The binder's two helices cover a patch of bacterial GDP-L-fucose synthase formed by a helix near the enzyme's N terminus, the strand and loops after it, and the C-terminal helix.

The target sequence: MLSLSEQRILVTGGAGFLGKQVINQLIVAGANPDKITVTRSRDCDLRDLDNCKRAAEHQDIIIHLAAHVGGIGLNREKPAELFYDNLMMGTQLIHAAYQAGVKKFVCVGTICAYPKFTPVPFHEDDLWNGYPEETNAPYGIAKKALLVQLQSYRQQYGFNGIYLLPVNLYGPEDNFDPRSSHVIPALIRKVYEAQQKGDKQLPVWGDGSPTREFLYSTDAALGIVMATQNYNESEPVNLGNNYEISIKDLVQLICELMEFDGEIIWETDQPNGQPRRCLDTTRAQEKFGFVAQTEFRQGLKNTIDWYRQNAK

The starting binder: METIEERLRKAVKILEEMAEFAEEQRVKSLEDGDDSLAEAFDKLEMLIDVAQIQVEKVIDELRNR

Structure prediction before any mutation:
Amino acid sequence: MLSLSEQRILVTGGAGFLGKQVINQLIVAGANPDKITVTRSRDCDLRDLDNCKRAAEHQDIIIHLAAHVGGIGLNREKPAELFYDNLMMGTQLIHAAYQAGVKKFVCVGTICAYPKFTPVPFHEDDLWNGYPEETNAPYGIAKKALLVQLQSYRQQYGFNGIYLLPVNLYGPEDNFDPRSSHVIPALIRKVYEAQQKGDKQLPVWGDGSPTREFLYSTDAALGIVMATQNYNESEPVNLGNNYEISIKDLVQLICELMEFDGEIIWETDQPNGQPRRCLDTTRAQEKFGFVAQTEFRQGLKNTIDWYRQNAK
Amino acid sequence: METIEERLRKAVKILEEMAEFAEEQRVKSLEDGDDSLAEAFDKLEMLIDVAQIQVEKVIDELRNR
Repeated sequence: MLSLSEQRILVTGGAGFLGKQVINQLIVAGANPDKITVTRSRDCDLRDLDNCKRAAEHQDIIIHLAAHVGGIGLNREKPAELFYDNLMMGTQLIHAAYQAGVKKFVCVGTICAYPKFTPVPFHEDDLWNGYPEETNAPYGIAKKALLVQLQSYRQQYGFNGIYLLPVNLYGPEDNFDPRSSHVIPALIRKVYEAQQKGDKQLPVWGDGSPTREFLYSTDAALGIVMATQNYNESEPVNLGNNYEISIKDLVQLICELMEFDGEIIWETDQPNGQPRRCLDTTRAQEKFGFVAQTEFRQGLKNTIDWYRQNAK
Repeated sequence: METIEERLRKAVKILEEMAEFAEEQRVKSLEDGDDSLAEAFDKLEMLIDVAQIQVEKVIDELRNR
């Protein structure tokens, strides 16, 4: 287990949703806050090679969380930006880290990189068995290329880069924007707005039968820090929750936790989406002992409570 | 008489306001070319975020009792 107390650690995206949790977990694991550096896209555009070089200087460890991401709408409207921004940031930062003598690079990828037709649960060995879903592919391929870069740099230079694949995250400070939010924040906001208007009906697309896996942001951060301390191999590693919930049960649980007294109206003429999406979590547990620790009901309650305190 | 949870929620609101202030001052410092002060506010903001996370964990613990 790598001791963090003397390490200079750069966390790209460290002021964001996942990044704040990673900073907290680093400090809990013994990292010195004075030796942690955070970059923000506003101040340090990692698409600029000189910025990558400056960011990598004098760092022992880089944890790369920064990404240009969004919901389905952004994927459809701006595929070229998603490809270019994510690829250039990661590619240049990895190279700059190698040149600067960084001891370990931790790259956080995306499950969007998995092939469109991947058997469920997703095993890391399936990652290259086909092309991603078309709307996800620019983002997914851009991030998956970084895995190949890290593996190539390990083979040629002995560069210690690891690659992690978290499932869909949720938690406090998630994105609740109605145009780009994922299913959990979208549902929480929808119920909240129905309560504010006094609506007694909550329309939801589909029949609720699909199941999904969600990982609490604190647990994702724990997994990232445990891998930073304990994982040094070239193979990618899933970070998952080992818990699935149907959309029907998810909506019912949100309504229960928020005390919504109305009726759920399933719009069954709308698409359901894929019937099941989840990760195999065996590799993370076997290689560095990671198991998600937050019960889903509790994580969901914490997320709802955060939204209520911050909703306007 | 205020409960422990109510007092901690007030602390969270104060920490949120401090983080917003630190971010504003960081941006202003960069615009003014004062990189040393910008770095000081950047570090302050990071530590406030961590403190907020820790206070929220105590609130969560109290709710589970």

All structures and changes in binding described here come from computation, and none has been checked by experiment. Each mutant is compared with the baseline, the best design up to that point, and every swap is in the binder.

## R63Q

R63, near the end of the second helix, forms a salt bridge with target D305 but also lies close to the positive target K301. Bearing R63Q, the binder is predicted to bind with about the same strength, so the baseline stays. The glutamine hydrogen bonds to target Q298. Losing an attraction and a repulsion together may roughly even out.

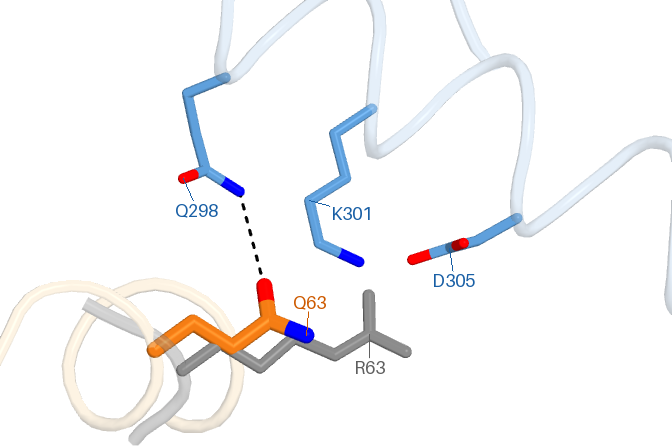
R63Q beside target Q298, K301 and D305, with the old side chain gray, the new one orange and target residues blue, as in every close-up. Only one of the repeated predictions is pictured each time, with dashes for its possible hydrogen bonds; the text follows the consensus of the predictions, so the two can differ.

## R26E/V27W/V50L

In the first helix, R26 lies against target R40 and pairs with target D43, while V27 grazes target R42. V50, in the second, rests on target N24 and I27. This variant's affinity is estimated to be far lower than the baseline's, and it is dropped. No reliable binding position emerges. A negative charge facing target D43 or crowding by the larger side chains could be responsible, but the effects cannot be separated.

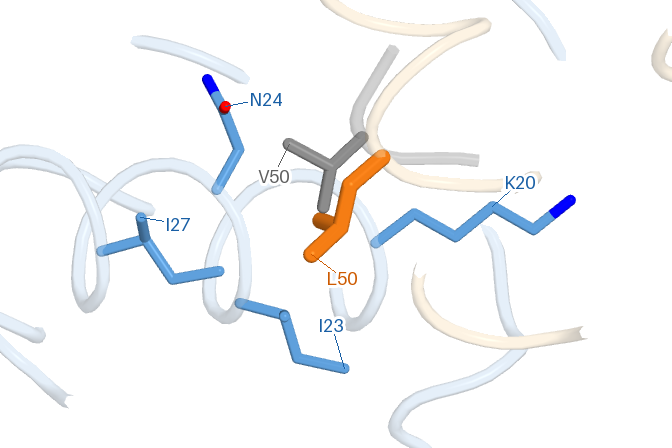
V50L with target K20, I23, N24 and I27.

## R9A/E45L/R63L

R9 brushes target Q309, while E45 and R63 form salt bridges with target R40 and D305, respectively. With R9A/E45L/R63L applied, modelled binding persists essentially unchanged, and the swaps are not kept. The alanine makes no lasting contact, the leucines only skim the target, and binder R26 stops packing against target R40. Apparently neither salt bridge is essential here.

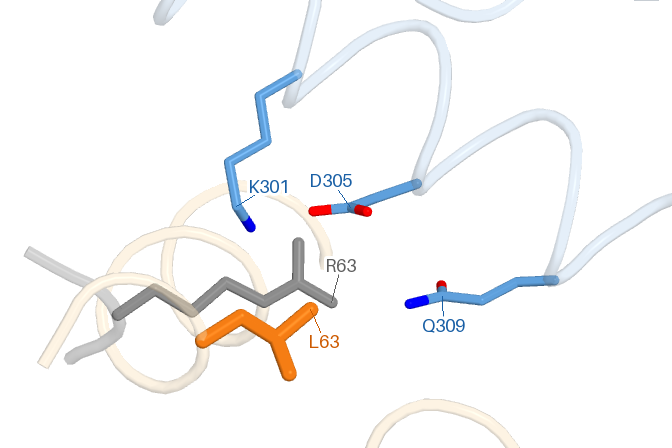
R63L with target K301, D305 and Q309.

## L30F

L30, in the first helix, leans on target D43. Carrying L30F, the binder is expected to hold about as tightly, leaving the baseline in place. The ring finds no steady partner, while binder M46 picks up target V38. A hydrophobic side chain against a carboxylate probably offers little to lose.

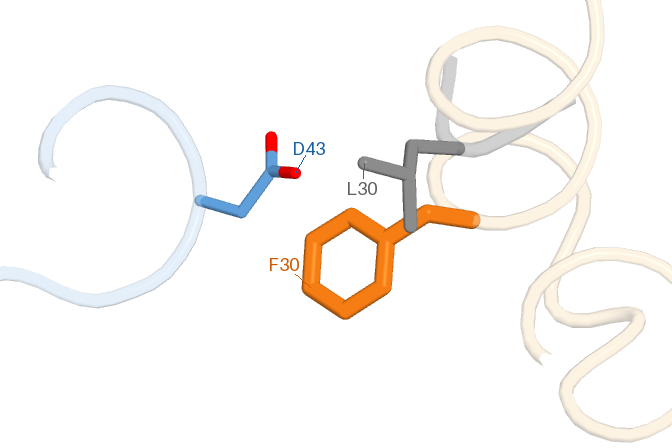
L30F beside target D43.

## K43E

K43, in the second helix, hydrogen bonds to the backbone of target P33 and I36. The estimated affinity of K43E falls far below the baseline's, and the swap is discarded. The complex no longer settles into a credible arrangement. Lysine can donate hydrogen bonds to backbone carbonyls, whereas glutamate cannot and would probably be repelled by those oxygens.

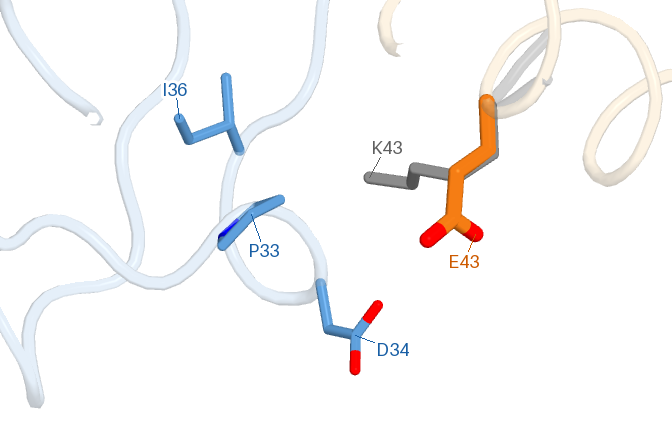
K43E laid onto the earlier design's pose, with target P33, D34 and I36.

## R9Q

R9, early in the first helix, only just reaches target Q309. Under R9Q, predicted binding stays much as it is, and so does the baseline. The glutamine packs against target Q309, and binder K43 adds contacts with target D34, though these bring no evident benefit.

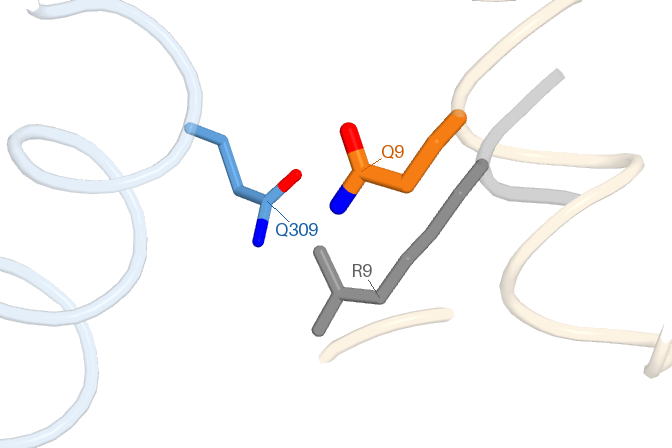
R9Q beside target Q309.

## E56R

E56, in the second helix, makes glancing contact with target W306. Bearing E56R, the binder is predicted to bind more strongly, and this mutant becomes the baseline. The arginine packs against the tryptophan, a plausible gain because its flat, positive end suits an aromatic ring. The charge reversal may also suit nearby target E173.

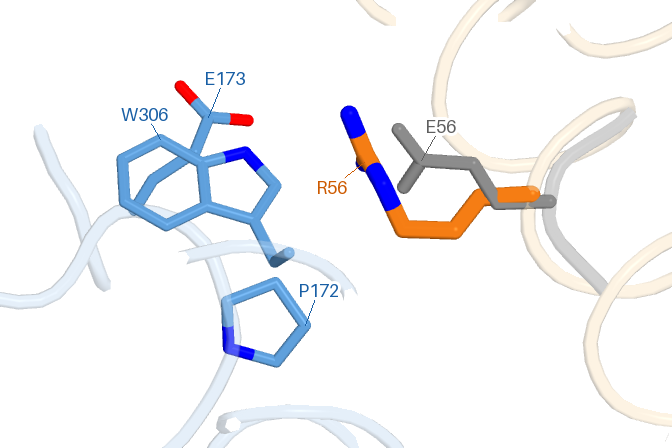
E56R with target P172, E173 and W306.

## D49N/D60V

Both positions are in the second helix. D49 packs and forms a salt bridge with target K20, while D60 hydrogen bonds to target N302 but sits near the like-charged target D305. The variant's estimated affinity is higher than the baseline's, so both swaps are carried forward. N49 still lies against target K20, V60 rests on target Q298, and binder E23 gains a salt bridge with target R40. Relief of the repulsion near D305 could contribute, though neither swap is tested alone.

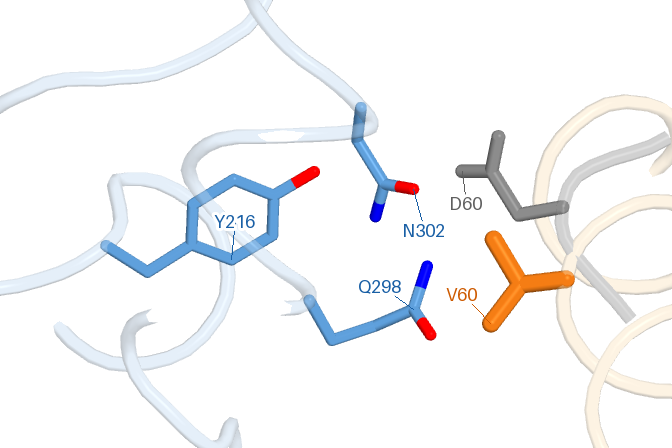
D60V with target Y216, Q298 and N302.

## Q52E

Q52, midway along the second helix, hydrogen bonds to target E173. When Q52E is applied, modelled binding weakens sharply, and the glutamine stays. No convincing complex is found. Although the shape hardly changes, a hydrogen bond donor becomes a negative charge facing another, which is the likely cost.

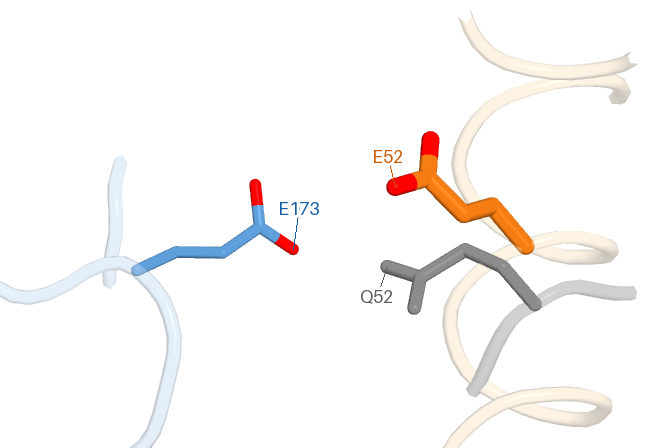
Q52E beside target E173.

## R26K

R26 packs against target R40 and bridges to target D43, despite the nearby positive charges of target R40 and R42. With R26K, the binder is expected to bind far less strongly, and the swap is rejected. Its placement on the target becomes uncertain. Since the charge is preserved, arginine's flat guanidinium group may be what counts, as it can stack on another arginine while engaging a carboxylate.

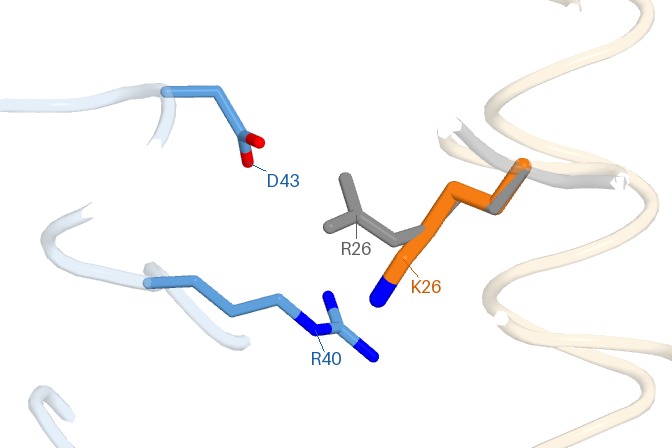
R26K laid onto the earlier design's pose, with target R40 and D43.

## Q54M

Q54, in the second helix, hydrogen bonds to target N24. The Q54M variant's affinity is estimated to be lower than the baseline's, so it is set aside. Methionine merely grazes target N24 and V28, apparently too little contact to replace the amide's hydrogen bond.

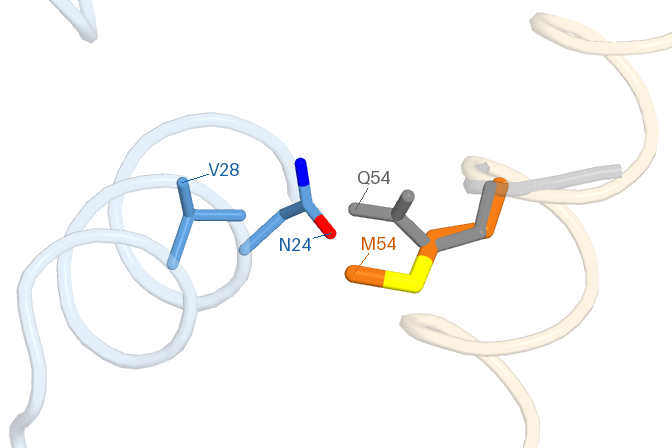
Q54M with target N24 and V28.

## R9K

In the current baseline, R9 forms a salt bridge with target D305. With R9K applied, computed binding holds roughly steady, and arginine is retained. Lysine loses the bridge and only brushes target Q309, which suggests that the pairing contributes little at this stage.

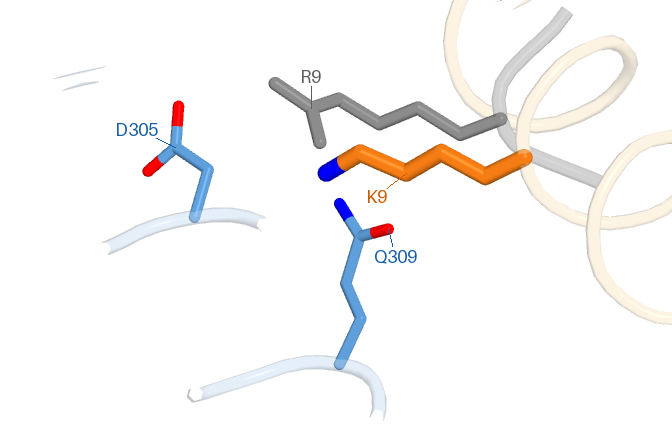
R9K with target D305 and Q309.

## N49Y

N49 rests against target K20. Bearing N49Y, the binder is predicted to bind much less strongly, and the baseline stands. The tyrosine packs on target A15 as well as K20. Binder R56 gains a salt bridge with target E173, but binder E23 loses its own with target R40. The ring may shift the binder at a site better suited to the smaller aspartate or asparagine, though the contacts alone do not explain so large a loss.

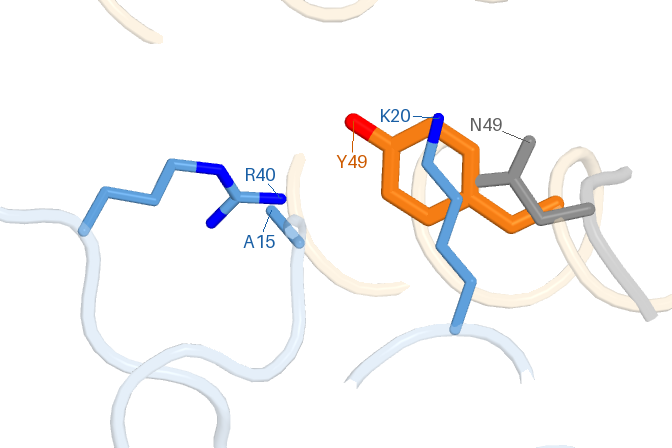
N49Y with target A15, K20 and R40.

## E16K/E23D/R63Q

In the first helix, E16 skims target W306 and N310, and E23 pairs with target R40. R63 pairs with target D305. This variant's estimated affinity exceeds the baseline's, and all three swaps are adopted. K16 packs against target N310, the shorter D23 bridges to both target R40 and R42, and Q63 hardly reaches target D305. R63Q alone made little difference earlier, which hints at the first-helix swaps without singling out either.

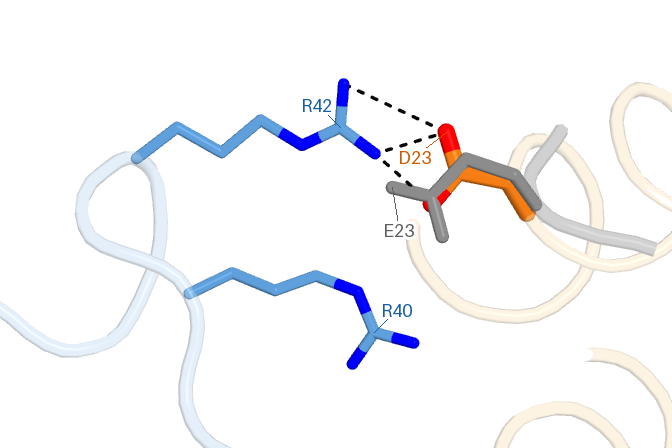
E23D with target R40 and R42.

## V12L

V12, in the first helix, lightly touches target Q309. When V12L is applied, modelled binding strengthens, making this the baseline. Leucine packs against target Q309, and binder R9 now does too. The extra carbon plausibly closes a small gap against the target's C-terminal helix.

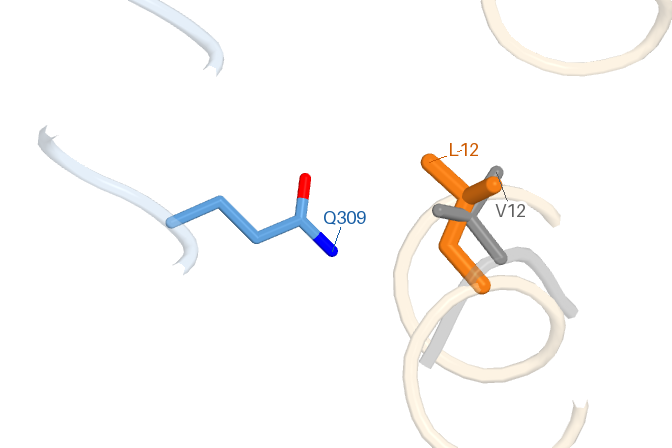
V12L beside target Q309.

## R9N/R26K

R9 now bridges to target D305 and both packs and hydrogen bonds with target Q309. R26 still engages target R40 and D43. Carrying R9N/R26K, the binder is expected to bind less strongly, and neither swap is kept. N9 only grazes target Q309, while K26 keeps the bridge to target D43 but no longer packs on R40. Binder L12 and D42 also lose their contacts with target Q309 and R40, respectively, although Q63 gains a hydrogen bond to target K301. The loss fits the earlier R26K result, but shortening residue 9 may contribute too.

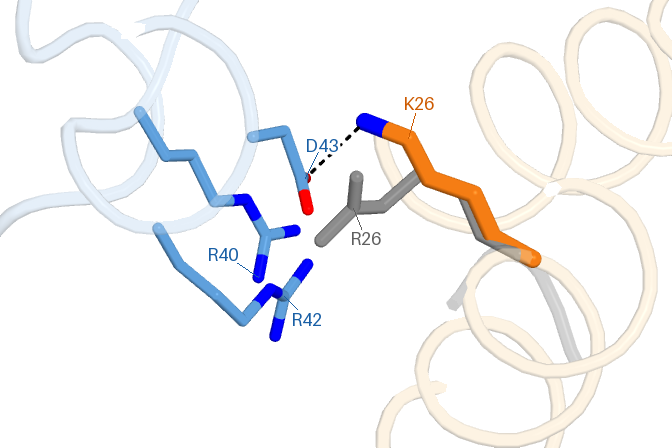
R26K with target R40, R42 and D43.

## What this target favors

The best design carries V12L/E16K/E23D/D49N/E56R/D60V/R63Q. It has a confidently modelled interface and is predicted to bind far better than the starting binder.

Its sequence: METIEERLRKALKILKEMAEFADEQRVKSLEDGDDSLAEAFDKLEMLINVAQIQVRKVIVELQNR

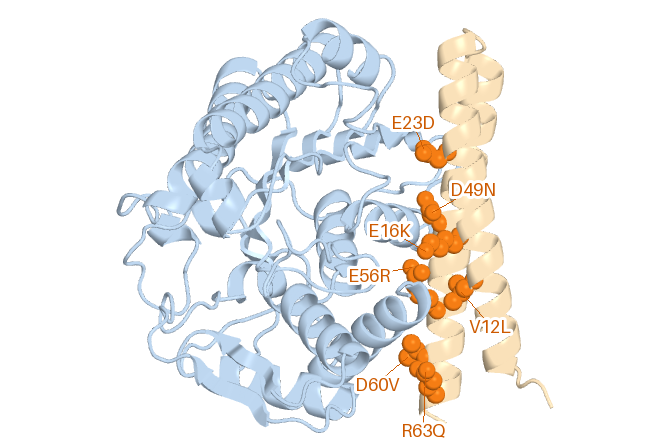
The whole final complex, with the target pale blue, the binder pale orange and side chains that differ from the start shown as orange spheres.

Along the second helix, the predictions favor hydrogen bond donors: lysine at 43 for the target backbone at P33 and I36, glutamine at 54 for target N24, and glutamine at 52 near target E173. Arginine at 56 suits target W306 and E173. Binder M46, L47, V50 and I53 provide the hydrophobic packing on the target's N-terminal helix and the segment after it, although none is varied alone.

On the first helix, they favor arginine at 26 against target R40 and D43, and leucine at 12 against target Q309. Acidic binder residues 23, 42 and 45 surround target R40. K16, D23, N49, V60 and Q63 are supported only as parts of combinations. Positions 30 and 63 look tolerant, as does 9 in the earlier baselines.

The predictions argue most strongly against glutamate at 43 or 52, lysine at 26 and a bulky tyrosine at 49, and also against trading the amide at 54 for methionine.